# Mutational study of a minibinder against nicotinamidase

The target was a eukaryotic nicotinamidase.

Target sequence: MSFKPALVIVDVQEDFCPPVGQNGALAVAEGRDIVPAINEFLEYPFTLKVATKDFHPRDHISFASNHSAPDNKPFESTFVIANPHNPEEKQETRLWPDHCVQGTKGSELLPELHVSKVDHVVEKGQDKRVEMYSAFGDPFKSPCVAKSGLAETLRKAGITDVYVVGLAGDYCVKHTAIDAQKEGFKTWVVGDATRAVDPSAMEGVHREYGEVGVTVIGKDDAQLKKVRDQPKRTQEQNAKDTGRAGESVLD

Starting minibinder sequence: MSAREALKELRYALAKFVAEFIREARETGVIDEEEEKKFRSAYMVVNQKLVQIEQRLTELEKKQ

Predicted complex (target, then binder):
């Protein structure tokens, strides 16, 4: 089986990265500090480079401003979401300040991120009725409500390994990495290139990773250097592999 | 040391303390799962206020 790594850059957006572009948003401390390493990884010969975006309607169920007092305090209050297609299936979620609202600067990827090197952008959290931390889909199972198609995109590209970076290490990064592993991709989280909303939660996050087989590595780990040192496929290499020389003789 | 740098050091020290405290308190049975959830929610509020103050200090330093 050929090694085909993908880079998945989770939610490197203005509303998570104060002080520049702040709209009263969901601050992840030192969030911008991960960008130089991510830009370096974007130069590596990953088979596929994906960026994801939180991209919420203004009336999204996760925004504390959409709930009634006294249980509408950002960061503090929680809410029990019922699956809109199965009211017996419920999940508890934290309420947040308004963030990454569609059509606002807060939802934009950071300008210093080298987006021109990204092959595919996944927007998530668009269904107002559910929380979707994972770039793959919401956590409901009976049935799942919102899926992004990310798993299909990765499979079509023949991806074997997924390298996850971005924001936040204890939420969207965690859920994306766990889902990638459960989808059958060997999943690596580059810890130097993530930051947490709540840094004290990261011991628990790493424990969850161990339970499902997600591996945390540093930016200088041999496993990431394996990607850097991989030979790039060229247009000439692709032509030889497809055997198209016989077709040109026909003309 | 600037006020912003001092606040950042406090925020990191607090995060380390919270992680260590919860681990020990859960292992010894001083707190249960529900008590841990309540403590983490309270800490989240404090942590976010510290982050917001640090951001304001950063903005003030830009104006100098």
């Amino acid at each position: 089986m050929s090694f085909k790594p993908a880079l998945v850059i989770v939610d490197v957006q203005e509303d998570f990265c104060p002080p520049v572009g702040q709209n009263g948003a969901l601050a992840v401390a030192e969030g911008r500090d991960i960008v130089p390493a991510i830009n370096e990884f974007l130069e590596y010969p990953f088979t596929l480079k994906v960026a994801t975006k939180d991209f919420h309607p203004r009336d999204h169920i996760s925004f504390a401003s959409n709930h009634s007092a006294p249980d509408n305090k950002p960061f503090e209050s929680t809410f029990v979401i019922a699956n809109p297609h199965n009211p017996e299936e419920k999940q508890e979620t934290r309420l947040w300040p308004d963030h990454c609202v569609q059509g606002t600067k807060g939802s934009e990827l950071l300008p210093e991120l080298h987006v021109s090197k990204v092959d595919h952008v996944v927007e998530k959290g668009q269904d107002k009725r559910v929380e979707m931390y994972s770039a793959f889909g919401d956590p409901f199972k009976s049935p799942c409500v919102a899926k992004s198609g990310l798993a299909e995109t990765l499979r079509k590209a023949g991806i074997t390994d997924v390298y996850v970076v971005g924001l936040a290490g204890d939420y969207c990064v965690k859920h994306t990495a766990i889902d990638a592993q459960k989808e059958g991709f060997k999943t690596w989280v580059v810890g130097d290139a993530t930051r947490a909303v709540d840094p004290s939660a990261m011991e628990g996050v790493h424990r969850e990773y161990g339970e499902v087989g997600v591996t945390v590595i540093g930016k200088d780990d041999a496993q990431l250097k394996k990607v850097r040192d991989q030979p790039k496929r060229t247009q000439e290499q692709n032509a030889k592999d497809t055997g198209r020389a016989g077709e040109s003789v026909l003309d | 040391m600037s006020a912003r740098e001092a606040l950042k050091e406090l925020r990191y020290a607090l995060a380390k303390f919270v992680a260590e405290f919860i681990r020990e308190a859960r292992e010894t049975g001083v707190i249960d799962e529900e008590e841990e959830k309540k403590f983490r929610s309270a800490y989240m509020v404090v942590n976010q206020k510290l982050v917001q103050i640090e951001q304001r200090l950063t903005e003030l330093e830009k104006k100098q």

Every structure and binding outcome described here was predicted by computation, and none was measured.

## 1. A15M

Ala15, on the binder's first helix, rested against target Pro199 in the starting design. With A15M, predicted binding was sharply reduced. The mutant could not be placed reliably on the target, which suggested that there was too little room beside the proline ring for a long side chain. The starting design remained the current lead.

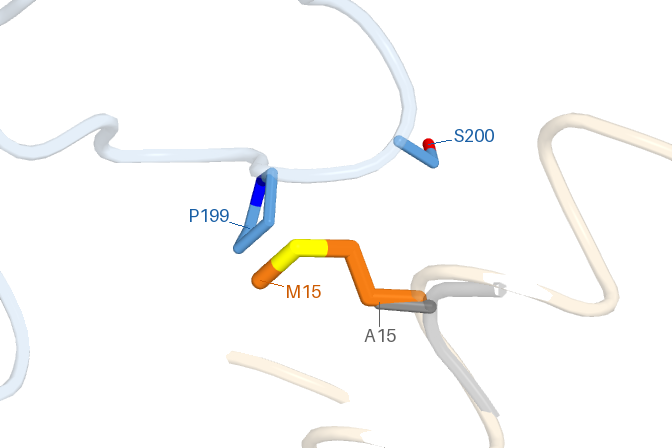
A15M laid onto the earlier pose near target Pro199 and Ser200, with the old side chain in gray, the new one in orange and target residues in blue. Only one of the repeated predictions is pictured each time, with dashes for its possible hydrogen bonds; the text counts only contacts that most of the models share.

## 2. A15G

A15G removed the methyl group with which the same alanine touched target Pro199. This mutant ranked far worse than the current lead and was dropped. No convincing binding mode emerged. Glycine offers no side chain for packing and makes a helix more flexible, and either effect could have been responsible.

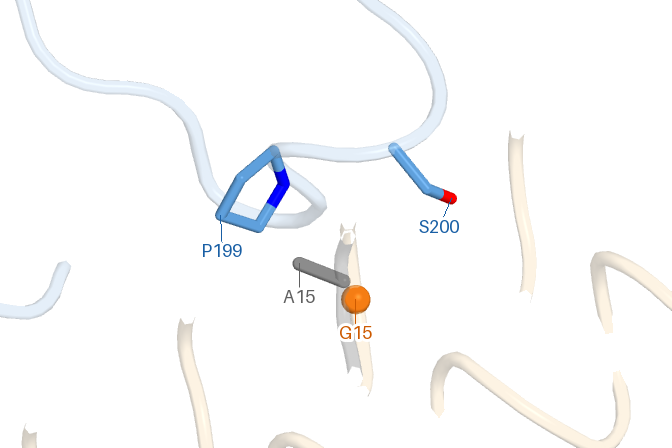
A15G overlaid on the earlier pose, beside target Pro199 and Ser200.

## 3. S41G

On the binder's second helix, S41G replaced a serine that hydrogen-bonded to target Arg94. Predicted binding improved, and the mutant became the current lead.

Gly41 only grazed target Phe75, Glu76 and Arg94. Nearby, binder Met44 left target Val197 and gained contacts with Trp96 and Tyr171, while binder Glu34 came near the similarly charged target Glu92. Removing the serine side chain may have let the helix settle against the aromatic residues, outweighing the lost hydrogen bond.

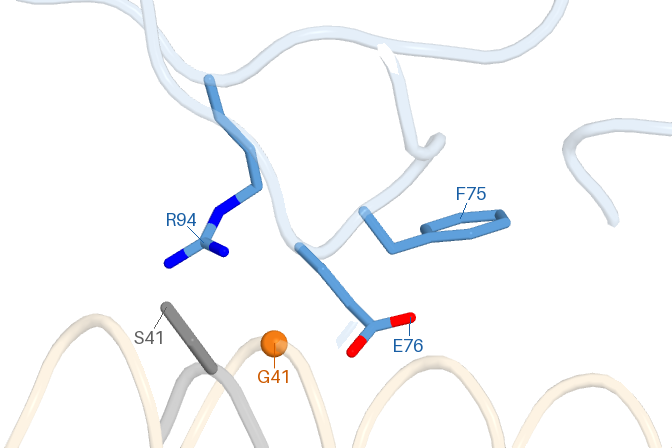
S41G with target Phe75, Glu76 and Arg94.

## 4. E59D

E59D shortened an acidic side chain near the end of the second helix, where Glu59 had no persistent target contact in the current lead. The mutant was inferior by the score and was not kept.

Asp59 found no lasting partner either, and binder Met44 lost its contact with target Trp96. The local contacts did not explain the result, though aspartate's lower helix propensity may have contributed.

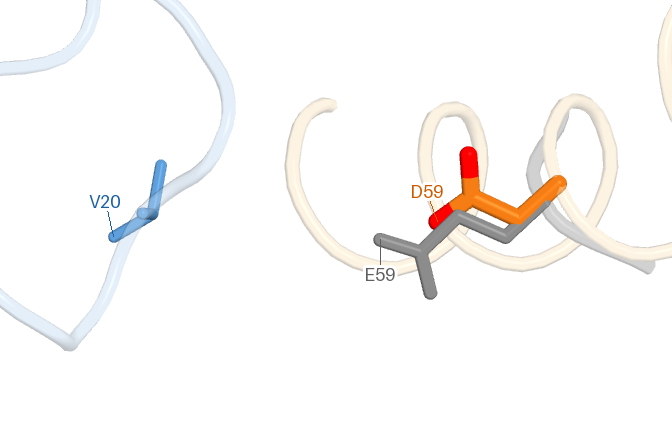
E59D with target Val20.

## 5. A19G

Binder Ala19 lay against target Ser200, one helical turn beyond Ala15. A19G was predicted to diminish binding greatly, so the alanine stayed. The mutant had no well-defined position on the target. As at position 15, the methyl group probably both filled a small space and steadied the first helix.

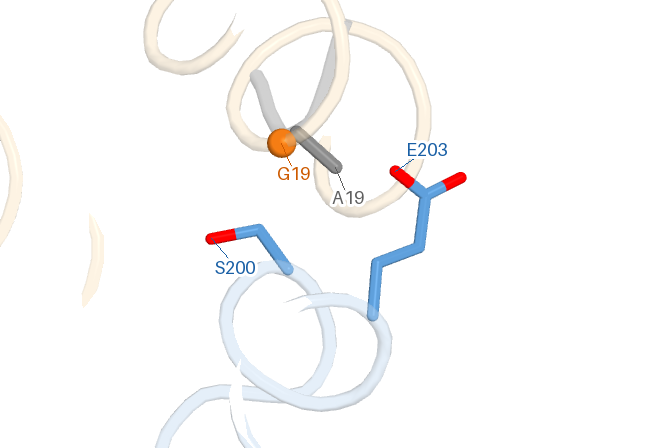
A19G superimposed on the earlier pose, near target Ser200 and Glu203.

## 6. K8S+Y43D

K8S+Y43D altered both helices. Binder Lys8 had formed a salt bridge with target Glu30, and binder Tyr43 had leaned on target Asp198. The double mutant ranked worse, leaving the current lead in place.

The binder adopted a different pose in which neither new residue held a contact. The lost salt bridge, the missing ring and repulsion between Asp43 and target Asp198 were all plausible causes, but the paired mutations could not distinguish them.

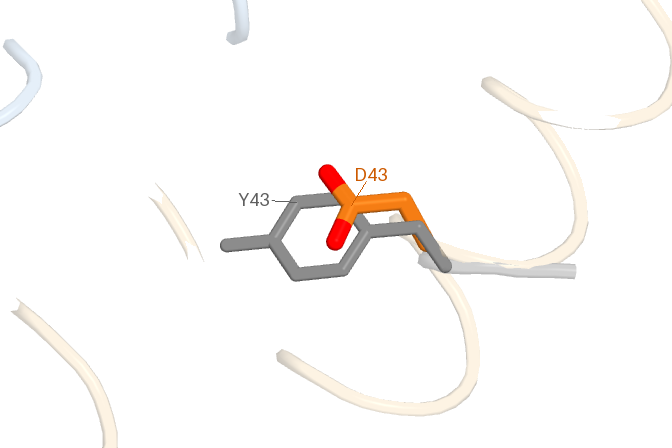
Y43D with the old binder laid onto the new pose and no target residue near enough to draw.

## 7. N47M

N47M put methionine in place of a second-helix asparagine that hydrogen-bonded to the backbone of target Val197. Predicted binding fell steeply, and the mutation was discarded.

The binder sat differently on the target, with Met47 making no consistent contact. The flexible methionine apparently gave up the hydrogen bond without supplying useful packing in return.

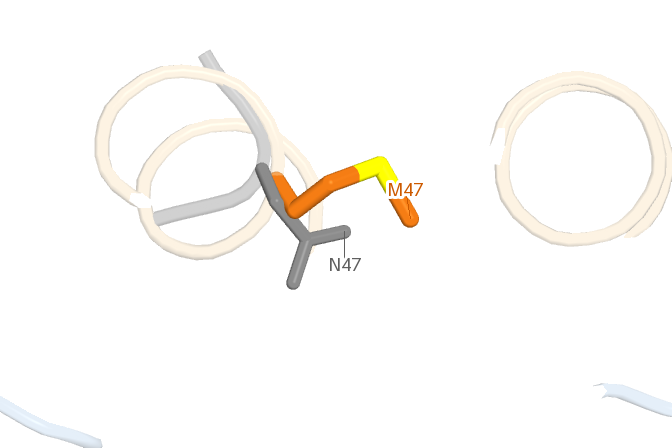
N47M with the old binder overlaid on the new pose, without any target residue in drawing range.

## 8. A15Y

A15Y introduced an aromatic ring where binder Ala15 met target Pro199. By the score, this mutant was far inferior to the current lead, and it was set aside.

No reliable complex was predicted. With methionine, glycine and tyrosine all faring badly, the position appeared to need a side chain that was both small and favorable to a helix.

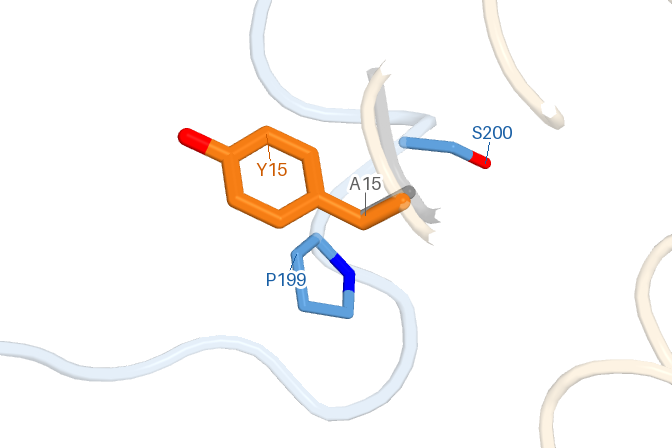
A15Y with target Pro199 and Ser200.

## 9. N47Y+V51L

N47Y+V51L changed neighboring turns of the second helix, where Asn47 hydrogen-bonded to the backbone of target Val197 and Val51 touched target Ala29. The pair was predicted to boost binding, and both mutations entered the current lead.

Tyr47 packed against target Pro199, Leu51 kept the Ala29 contact, and binder Tyr43 gained a hydrogen bond to target Asp198. Besides the Val197 bond, the binder lost contacts from Met44 to target Tyr171 and from Val45 to target Phe75, as well as Gln48's hydrogen bond to the target Ala27 backbone.

Aromatic rings stack well on proline, so tyrosine may have provided packing that methionine had not. Leucine's extra nonpolar surface could also have helped, and neither mutation was tested alone.

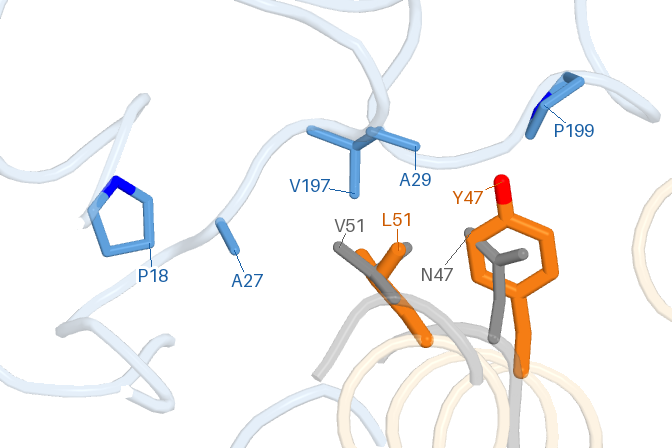
N47Y+V51L with target Pro18, Ala27, Ala29, Val197 and Pro199.

## 10. R56E

R56E reversed the charge of a second-helix residue that had no stable partner on the target. Predicted binding was essentially unchanged, and the current lead kept Arg56. Glu56 was likewise unengaged, consistent with a position where charge mattered little.

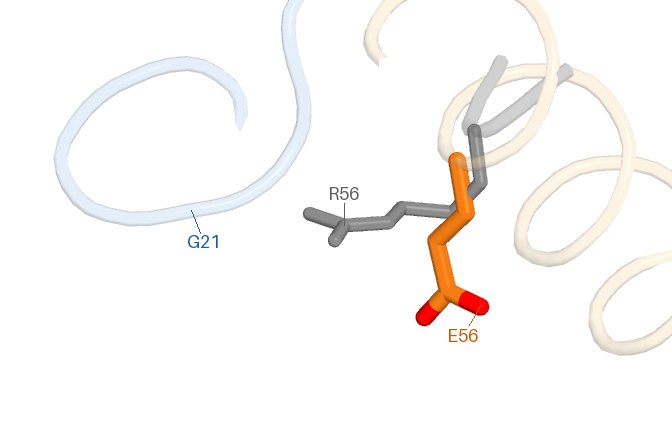
R56E with target Gly21.

## 11. Q48S

Binder Gln48, in the middle of the second helix, lay against target Phe75. Shortening it through Q48S greatly reduced predicted binding, so glutamine was retained. The mutant's placement on the target was uncertain. Serine was probably too short to reach the phenylalanine ring, and it is also less favorable in a helix.

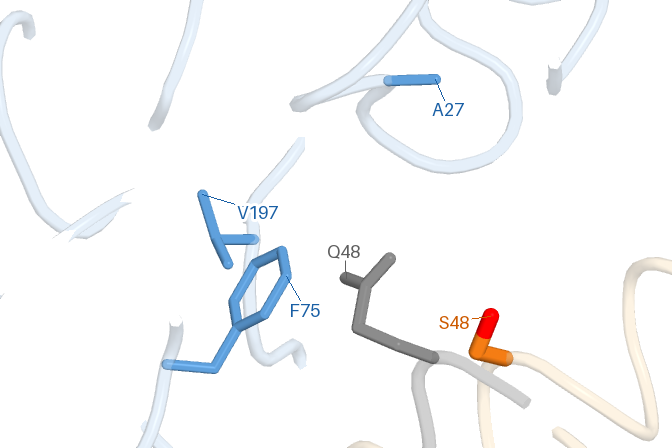
Q48S with target Ala27, Phe75 and Val197.

## 12. K8I+Y43N

K8I+Y43N replaced the lysine that paired with target Glu30 and the tyrosine that hydrogen-bonded to target Asp198 while touching both Asp198 and Ser200. The mutant ranked far worse and was not carried forward.

Neither Ile8 nor Asn43 engaged the target consistently. Binder Tyr12 gained a contact with target Pro199, but Val18 and Ala19 came away from target Ser200, and Arg23 lost its salt bridge to target Glu203. Losing one or both anchors may have unseated part of the first helix, though the share of each mutation was unknown.

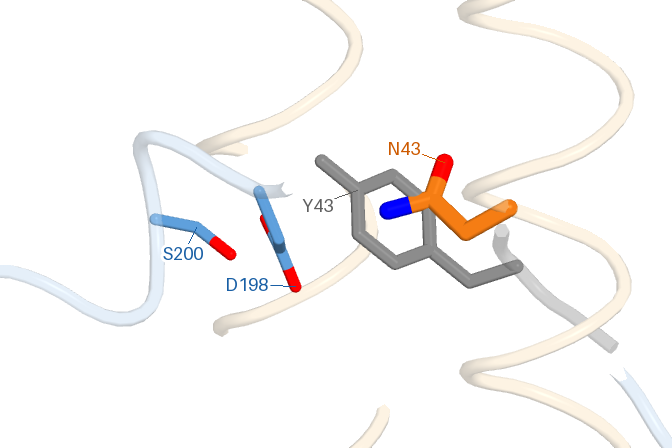
Y43N with target Asp198 and Ser200.

## 13. Y43H

Y43H changed only binder Tyr43, with its hydrogen bond to target Asp198 and its packing against Asp198 and Ser200. The mutant was superior by the score and became the current lead.

His43 kept a hydrogen bond to Asp198 without the tyrosine's packing. Binder Arg40 and Gln48 gained hydrogen bonds to the backbones of target Ser200 and Ala27, respectively, and binder Tyr47 reached target Ala29. The smaller ring may have let its neighbors approach more closely while still reaching Asp198, which the shorter aspartate and asparagine had not done in the double mutants.

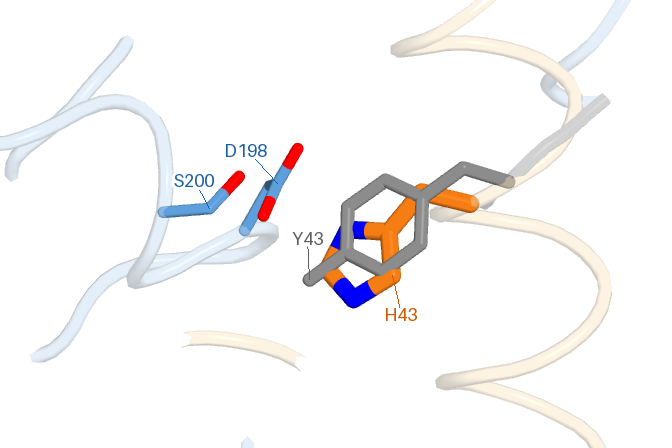
Y43H with target Asp198 and Ser200.

## 14. Y12K

On the first helix, Y12K replaced a tyrosine that hydrogen-bonded to target Glu30. The mutant ranked about level with the current lead and was not adopted.

Lys12 only brushed Glu30. Hydrogen bonds were also lost from the backbone of binder Lys37 to target Arg94 and from binder Arg40 to the target Ser200 backbone. With binder Lys8 and Arg11 already paired with Glu30, another positive charge may have had little to add.

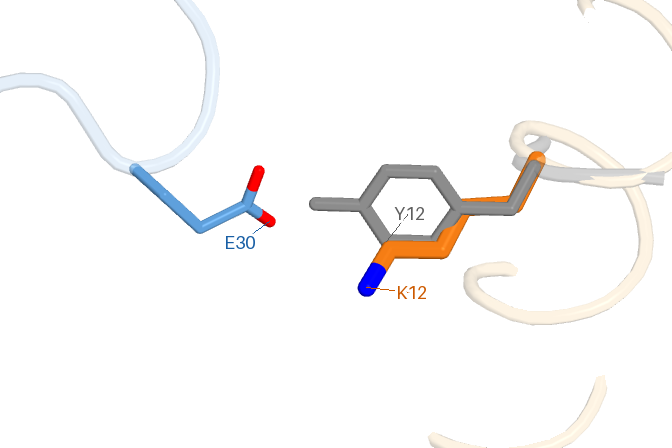
Y12K with target Glu30.

## 15. R40Q

R40Q removed a second-helix arginine that hydrogen-bonded to both the side chain and backbone of target Ser200 and touched Ala201. Predicted binding stayed about the same, and Arg40 was kept.

Gln40 retained only the Ala201 contact. Binder Glu36 gained a salt bridge to target Arg207, although binder Arg26 also approached that positive charge, and binder Arg23 packed against target Glu203. Binder Lys37 lost its links to target Glu92 and Arg94, while binder Glu34 moved away from the like charge of Glu92. These gains and losses may have roughly canceled.

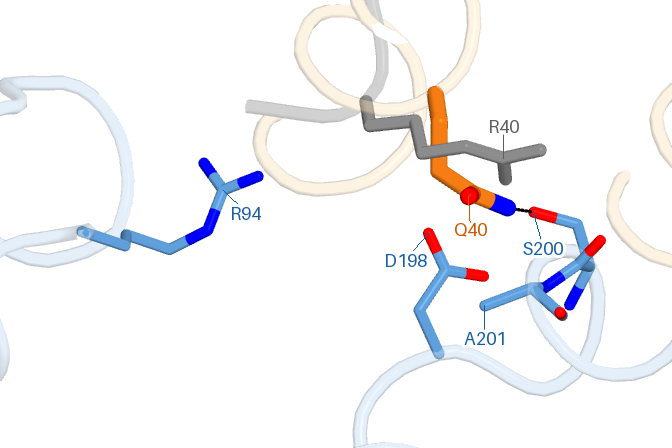
R40Q with target Arg94, Asp198, Ser200 and Ala201.

## The best design

The best design was mutant 13, carrying S41G+Y43H+N47Y+V51L. It ranked far better than the starting design, and its interface was predicted with confidence.

Final sequence: MSAREALKELRYALAKFVAEFIREARETGVIDEEEEKKFRGAHMVVYQKLLQIEQRLTELEKKQ

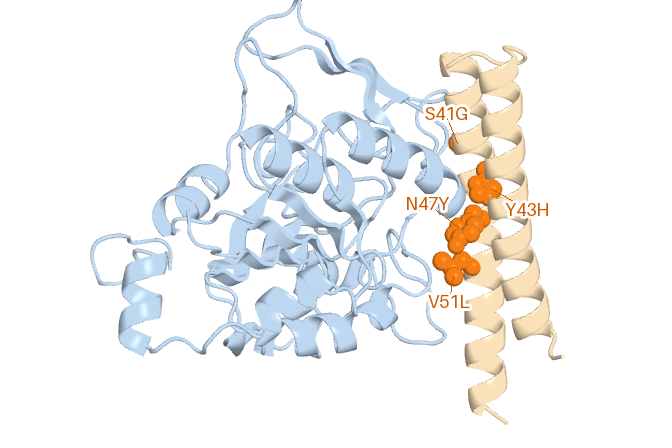
The whole final complex, with the target in pale blue, the binder in pale orange and the side chains changed by S41G+Y43H+N47Y+V51L as orange spheres.

## What this target wants from a binder

On the first helix, the predictions favored alanine at positions 15 and 19, near target Pro199 and Ser200. Positive side chains flanked this patch, with Lys8 and Arg11 pairing with target Glu30 and Arg23 with target Glu203, though none was mutated alone.

On the second helix, they favored glycine at 41, histidine at 43 to hydrogen-bond with target Asp198, and glutamine at 48 to reach target Phe75 and the Ala27 backbone. Tyr47 and Leu51 were favored as a pair, covering target Pro199 and Ala29. Binder Met44, never varied, lay among target Phe75, Arg94, Trp96 and Asp198. Positions 12, 40 and 56 each tolerated the one substitution tried.

The predictions argued against bulk at 15, glycine at 15 or 19, methionine at 47, serine at 48 and aspartate at 59. They also disfavored removing the charge at 8 together with the ring at 43. Overall, they preferred a close fit against the target's loops, even where that meant giving up a hydrogen bond.